Substitutions in a minibinder against a CopG family regulator

The starting design was a helical minibinder of 93 residues, set against a CopG family transcriptional regulator from Nitratidesulfovibrio. Its first two helices lay across a largely nonpolar surface formed by the target's strands and the helices and loops beside them. Every structure and every change in binding described here was computed, not measured.

Target sequence: MLYPALLSPEGEDAYTVVFPDFPDCEATADTLCEVYGLAEEVLAEHVRGLIGRGGTPPEPTTPDRVDGLGAPGVALLMVPVRLEPRRNVKVTLTISEDEKELLDRLAHEWDMSRSSLVVTALHDMCNRMGCD

Starting binder sequence: SLSDEEFEKIFKENSAVILEFVDKVKDKKDRYFMFDKSLHGLQKWALENGFSFAFVRRLVEELIEKAKDPKDKEILKNHLEYLGKKYAPLDNQ

Predicted starting complex, target first:
Amino acid sequence: MLYPALLSPEGEDAYTVVFPDFPDCEATADTLCEVYGLAEEVLAEHVRGLIGRGGTPPEPTTPDRVDGLGAPGVALLMVPVRLEPRRNVKVTLTISEDEKELLDRLAHEWDMSRSSLVVTALHDMCNRMGCD
Amino acid sequence: SLSDEEFEKIFKENSAVILEFVDKVKDKKDRYFMFDKSLHGLQKWALENGFSFAFVRRLVEELIEKAKDPKDKEILKNHLEYLGKKYAPLDNQ
Repeated sequence: MLYPALLSPEGEDAYTVVFPDFPDCEATADTLCEVYGLAEEVLAEHVRGLIGRGGTPPEPTTPDRVDGLGAPGVALLMVPVRLEPRRNVKVTLTISEDEKELLDRLAHEWDMSRSSLVVTALHDMCNRMGCD
Repeated sequence: SLSDEEFEKIFKENSAVILEFVDKVKDKKDRYFMFDKSLHGLQKWALENGFSFAFVRRLVEELIEKAKDPKDKEILKNHLEYLGKKYAPLDNQ
């Protein structure tokens, strides 16, 4: 299920994401990737809380009814909501020693866990291919 | 129920904002993010809400022609190819 969101500049160095369907859900961060990640998390947490209190999430506002579209610098995002909590699962991969050494080196250079590096690479591939 | 004309207007207006936005973005990863989370997201929404793939394809092909950066064209073409595999067969159902 996708909810519309409005992305706008916040001053010179930040971005804000707000949700027409959830006035209490907003996120602000210095990069687009960060603000979207925060917005997705805030949306998921808000919707889970609503369901946990016995509520029902509203039907997503259709794009034609979103107030603020068309304003300068305001972009429309389509944000998925995860109703189930994320579960970490273990995946066993068989890779060459050279590939493992590369993975460990890049994780160190980028100050990331191996898992975070793999997830980042997967998302980058999907963004380029449109498969998410 | 949103008409084809109403969606086309929204798609074109949002696409213009996105193309202007990505010209100002400092980080190339953020560029891919805007194409994916805004433009590709809106295409998927349309296909899940009763618009044909043929209609969405026409809008995206027009956008590809307007895009100036070859990398932007490539992203849009990849997104369209992905959607075509899933949704083009459904146009006749």

From binder helix 1, I10 rested on target P63 and D64, N14 hydrogen bonded to the backbone of target L76, V17 met target G73 and A75, and F21 lay against target L7 and Y15. In helix 2, D30, F33, M34 and K37 covered the region around target L32, C33 and Y36, while S38, L42 and W45 followed the target strand bearing L76 and M78. Each variant made one substitution in the incumbent, the best design up to that point.

The predicted affinity conferred by K37Y, in helix 2, roughly equalled that of the starting design, which stayed the incumbent. Like lysine, tyrosine lay against target Y36 and kept a backbone hydrogen bond to target M78. It also reached target V79 and hydrogen bonded to target E40, but these additions brought no clear benefit.

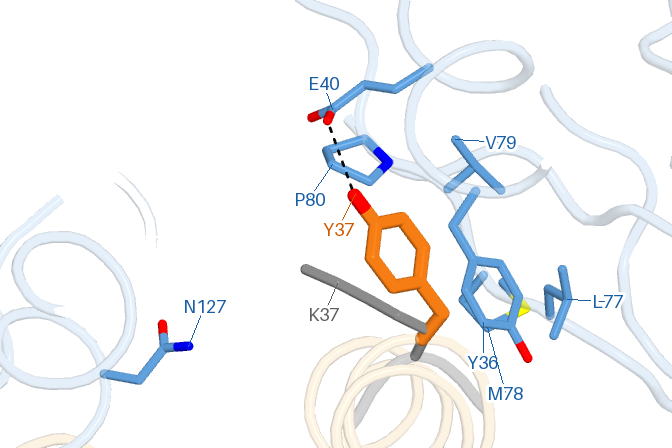
Binder K37Y near target Y36, E40, M78 and V79, with the old side chain in gray, the new one in orange and target residues in blue. In every panel, a dashed line is a polar contact in that particular model; the discussion ignores those that don't recur across predictions.

The binder bearing K37N was modelled to engage the target about as tightly as the incumbent and was not kept. Asparagine retained both the Y36 contact and the M78 backbone bond on the target, and added a hydrogen bond to Y36. With two neutral replacements tolerated, the lysine's charge appeared dispensable.

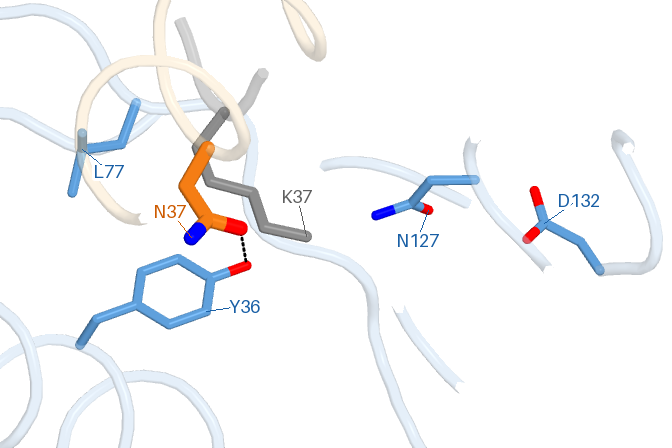
Binder K37N with target Y36, L77, N127 and D132.

Upon D30F, in helix 2, the complex was predicted to form less readily, so aspartate stayed. The aspartate had touched target L32 and hydrogen bonded to the backbone of target C33. Phenylalanine met target Y15 and L32 but gave up that bond, and binder N14, V17 and F33 each lost some packing. A ring cannot replace a carboxylate as a partner for a backbone amide, which probably outweighed the added nonpolar contact.

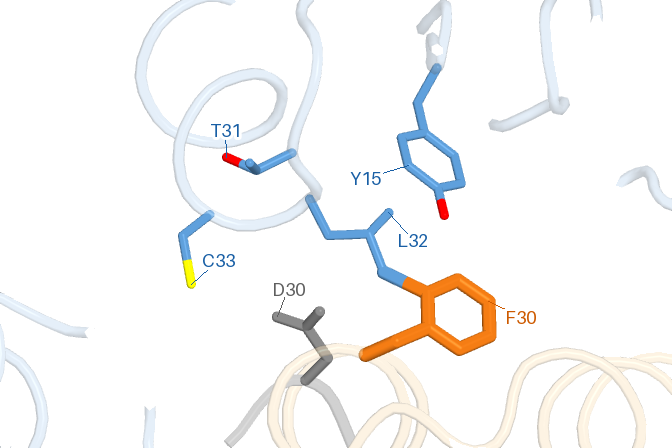
Binder D30F with target Y15, T31, L32 and C33.

Against the target, the W45V variant performed worse than the incumbent in the predictions and was dropped. The tryptophan, in helix 2, had spanned target T62, P63 and M78. Valine touched target L2 and M78 but lost T62 and P63, suggesting that a small branched side chain could not cover this broad patch.

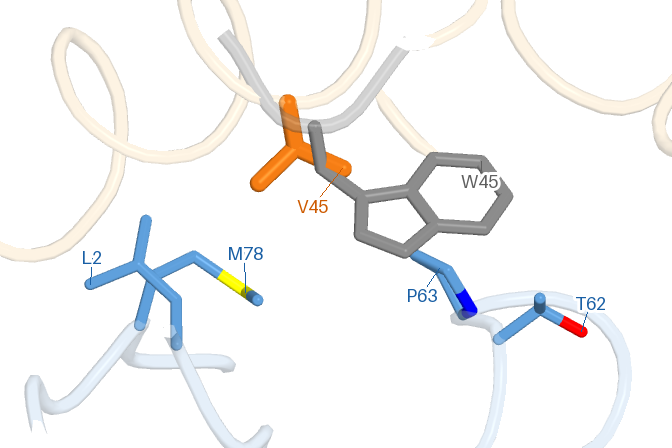
Binder W45V with target L2, T62, P63 and M78.

The Y32M variant, set against the incumbent, was a roughly equivalent binder by computation and was not adopted. This helix 2 tyrosine only grazed target R128, and methionine found no lasting partner. Binder Y82 gained a hydrogen bond to target D132 without evident effect.

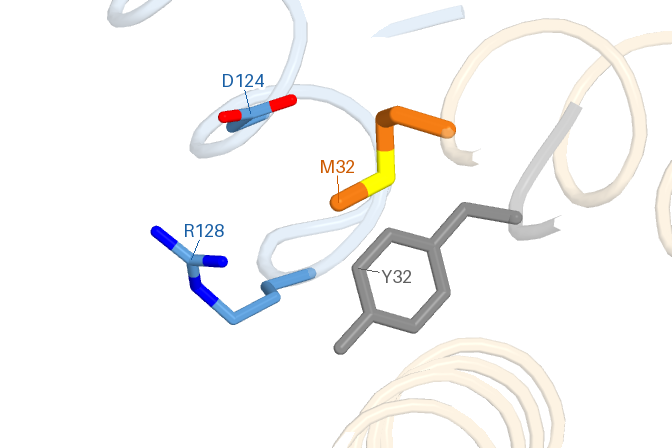
Binder Y32M with target D124 and R128.

I10W, in helix 1, was predicted to reduce affinity relative to the incumbent and was discarded. Tryptophan kept the isoleucine's contacts with target P63 and D64, reached target L69 and L76, and hydrogen bonded to the P63 backbone. Elsewhere, however, binder N14 and D30 lost their hydrogen bonds to the target backbone, and binder V17 left target A75. The bulky ring seems to have made its contacts by unseating other parts of the interface.

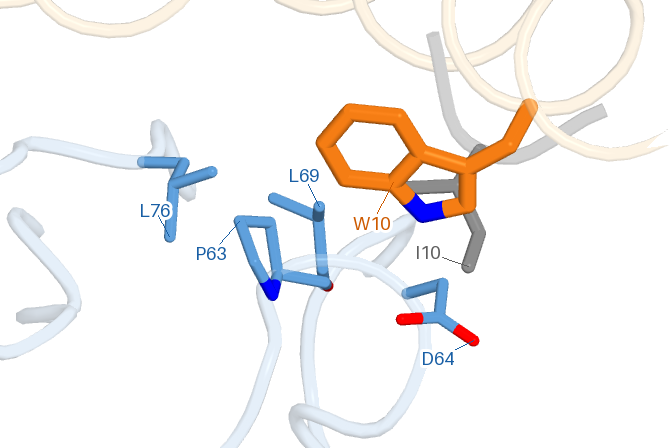
Binder I10W with target P63, D64, L69 and L76.

The computed affinity conferred by F21I, also in helix 1, exceeded that of the incumbent, and the substitution was carried forward. Phenylalanine had lain against target L7 and Y15, whereas isoleucine only brushed target L7, L32, G73 and A75. Binder K28 gained a contact with target W110. A smaller hydrophobic residue may have let the helices settle more comfortably, though the contacts alone did not explain the gain.

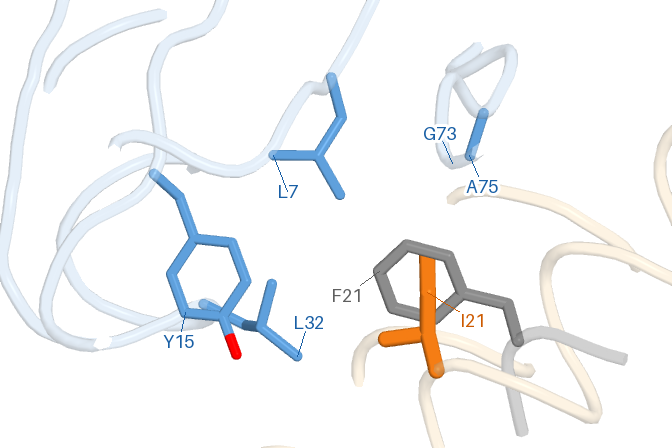
Binder F21I with target L7, Y15, L32, G73 and A75.

The binder bearing K29Q was expected to engage the target about as tightly as the new incumbent and was not kept. The helix 2 lysine had touched target C33, W110 and M112, while glutamine made no persistent contact. Polar interactions shifted as well: binder K28 lost a salt bridge to target E109, and binder K44 regained one to target D132 that had been present at the start. These changes may have cancelled, or mattered little.

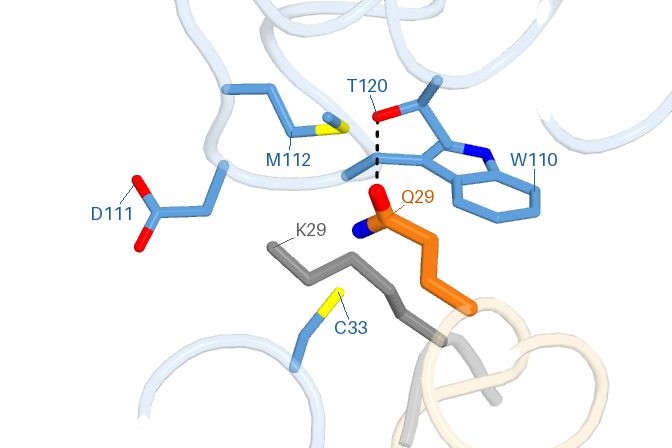
Binder K29Q with target C33, W110, D111 and M112.

Upon S38A, in helix 2, the modelled complex formed more readily, and this variant became the incumbent. Serine had hydrogen bonded to the backbone of target L76, whereas alanine sat lightly against target L77. The backbone bond between binder K37 and target M78 also disappeared, and binder W45 traded target T62 for target L2. The contacts offered no clear reason for the gain. Alanine favors helices and is cheaper to bury than a hydroxyl-bearing residue, either of which may have repaid the lost bonds.

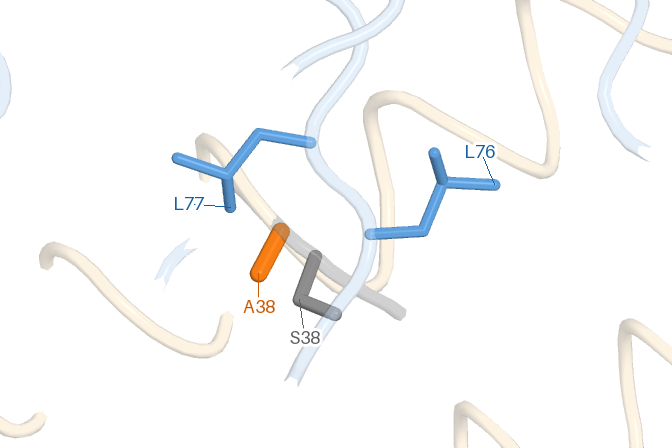
Binder S38A with target L76 and L77.

Against the target, the K28P variant was predicted to perform on par with the incumbent, which stayed in place. Proline removed the lysine's salt bridge to target E109 and its contact with target W110, suggesting that neither contributed much. The position lay near the start of helix 2, where proline is generally easier to accommodate than in mid-helix.

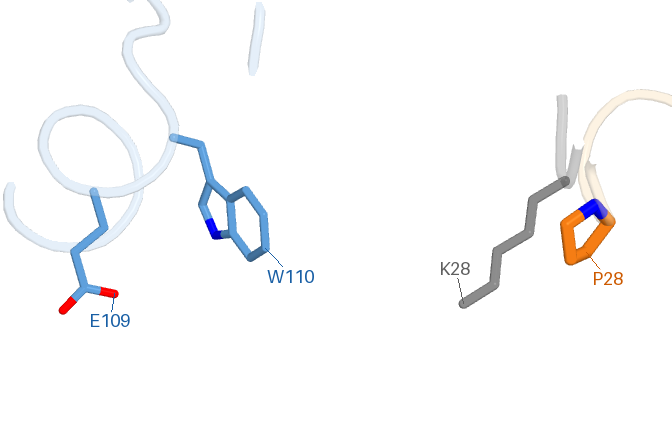
Binder K28P with target E109 and W110.

The K85E variant, set against the incumbent, was computed to be about an equal binder and was not adopted. The lysine, in helix 4, had only skimmed target R128 and M129, and glutamate formed no stable interaction, even with the arginine nearby. Indifference to charge reversal was consistent with a position at the margin of the interface.

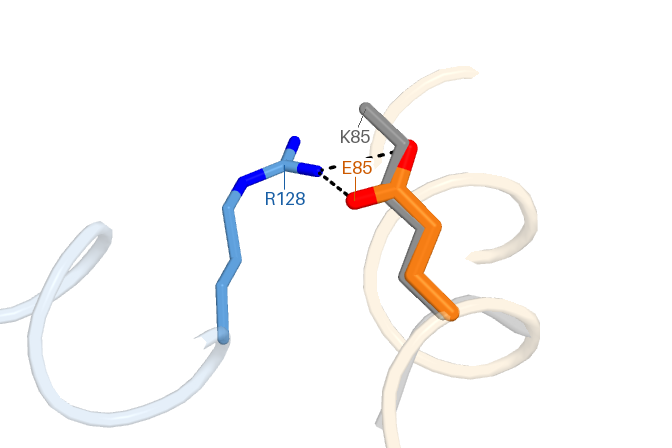
Binder K85E near target R128, with the old binder laid onto the new pose.

W45M was predicted to reduce affinity sharply compared with the incumbent, so tryptophan stayed. Methionine held on to target P63 and M78 but lost target L2, and neighboring binder L42 came away from target L76 and M78. Taken with the valine result, this suggested that hydrophobicity alone was insufficient and that the site favored the broad, rigid indole ring.

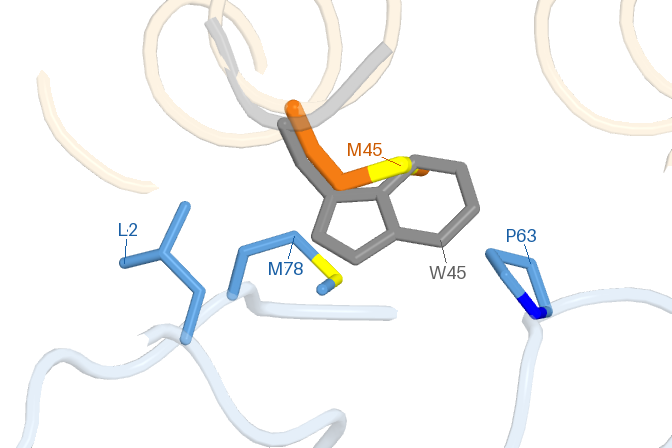
Binder W45M with target L2, P63 and M78.

The predicted affinity conferred by K44L, in helix 2, far exceeded that of the incumbent, and it was carried forward with F21I and S38A. Although the lysine had paired with target D132 in the starting design, it had no consistent partner by this stage. Leucine settled against target L2, and at the other end of the interface binder I21 made firmer contact with target L7, P9 and L32. Replacing an idle charge probably extended the nonpolar patch beside binder W45 and improved the seating of the whole face.

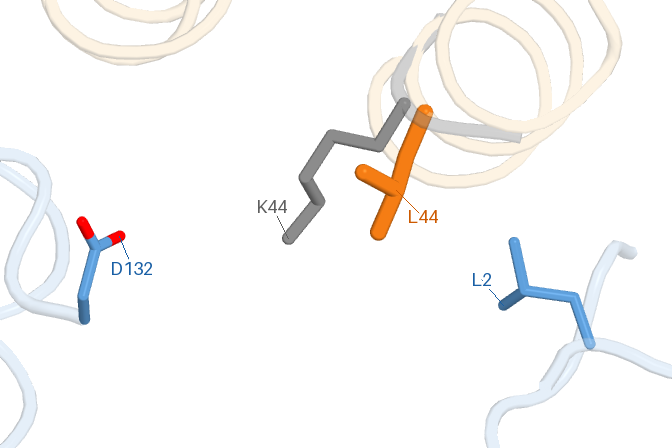
Binder K44L with target L2 and D132.

The binder bearing L42Y was modelled to engage the target far less tightly than this incumbent and was dropped. The helix 2 leucine had made only glancing contact with target P63, L76 and M78. Tyrosine pressed against all of them, but binder I18 lost target A75, and binder I21 lost target L7 and P9. The larger ring plausibly acted as a wedge that lifted part of helix 1.

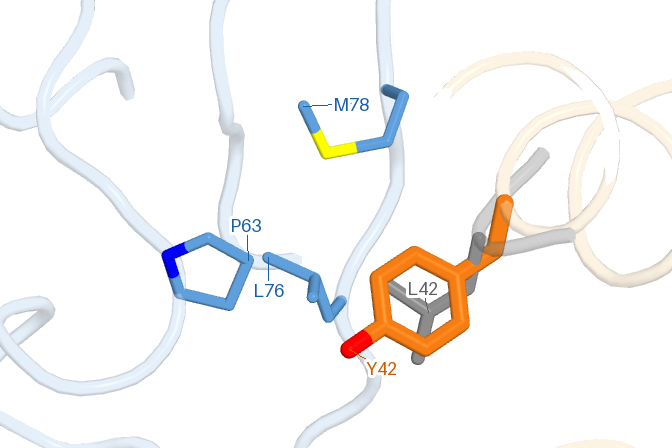
Binder L42Y with target P63, L76 and M78.

Upon K37A, the complex was predicted to form far less readily, and lysine was retained. Alanine still touched target Y36, but binder I18 and I21 lost the same contacts as in the previous variant. Binder K28 and Y32 gained polar contacts with target E109 and D124, while binder D36 came close to the like charge of D124. Since tyrosine and asparagine had been tolerated, albeit in the starting design, the likely requirement was enough side chain to hold the binder's orientation, rather than a positive charge.

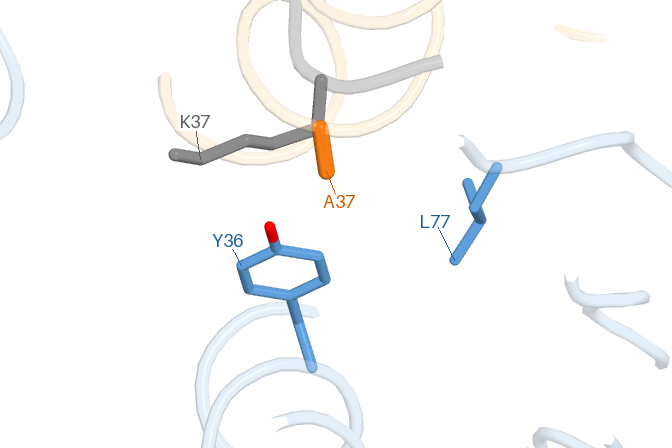
Binder K37A with target Y36 and L77.

Against the target, the K26R variant performed on par with the incumbent in the predictions and was not kept. Neither residue made sustained contact with the target from this binder loop, and the exchange preserved the charge.

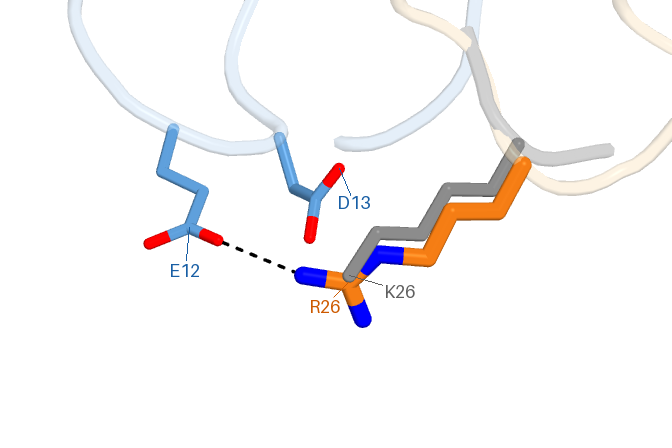
Binder K26R with target E12 and D13.

The D30E variant, set against the incumbent, was predicted to be a roughly equivalent binder and did not replace it. Glutamate kept the hydrogen bonds that aspartate by then made to the backbone of target L32 and C33. Its packing moved from target T31 and L32 to T31 and C33, while binder I21 lost target L32 and binder W45 lost target L2. Alongside the phenylalanine result, this suggested that the hydrogen bond acceptor mattered more than its exact reach.

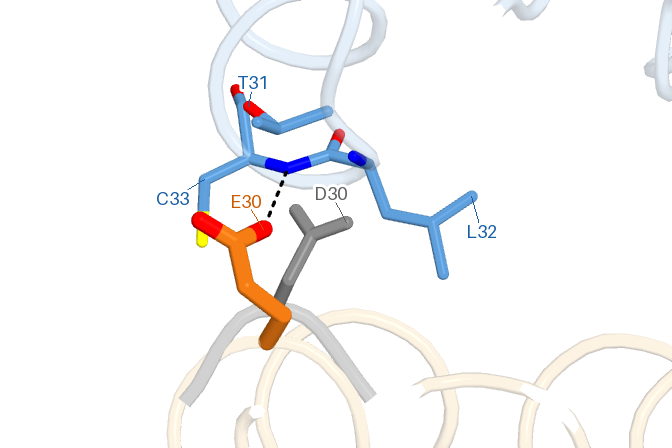
Binder D30E with target T31, L32 and C33.

The best design overall carried F21I, S38A and K44L. It was predicted to bind far better than the starting design, and its interface was modelled with confidence.

Final binder sequence: SLSDEEFEKIFKENSAVILEIVDKVKDKKDRYFMFDKALHGLQLWALENGFSFAFVRRLVEELIEKAKDPKDKEILKNHLEYLGKKYAPLDNQ

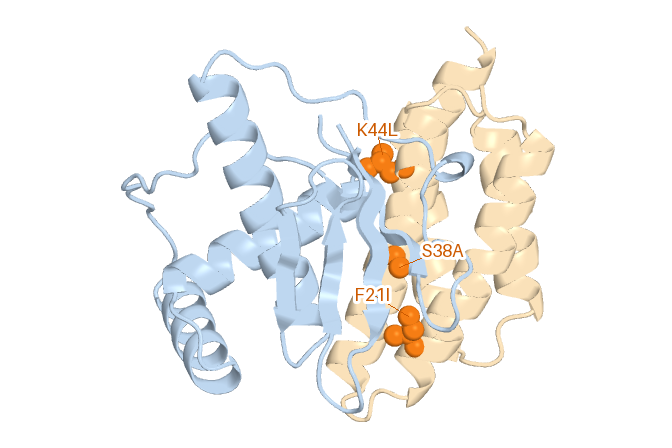
The whole final complex, with the target in pale blue, the binder in pale orange and the side chains that differ from the start as orange spheres.

The predictions favored a closely fitted nonpolar face, held by hydrogen bonds to the target backbone. At one end, they favored tryptophan at binder position 45, over target L2, T62, P63 and M78, with leucine at 44 beside it. At the other, they favored isoleucine at binder 21, against target L7, P9 and L32, and aspartate or glutamate at binder 30, facing the backbone of target L32 and C33. Between these, binder 38 did better as alanine than serine, while binder 37 appeared to need something larger than alanine against target Y36. Binder N14 supplied a further bond to the target backbone, and binder V17, I18, F33 and M34 added nonpolar packing, though none of these was varied.

The predictions disfavored shrinking binder W45, cutting binder K37 back to alanine, replacing the carboxylate at binder 30 with a ring, and placing large aromatics at binder 10 or 42, where new local contacts came with losses elsewhere. The substitutions tried at binder 26, 28, 29, 32 and 85 made little difference to expected affinity, which depended more on how the central face was seated than on contacts around its rim.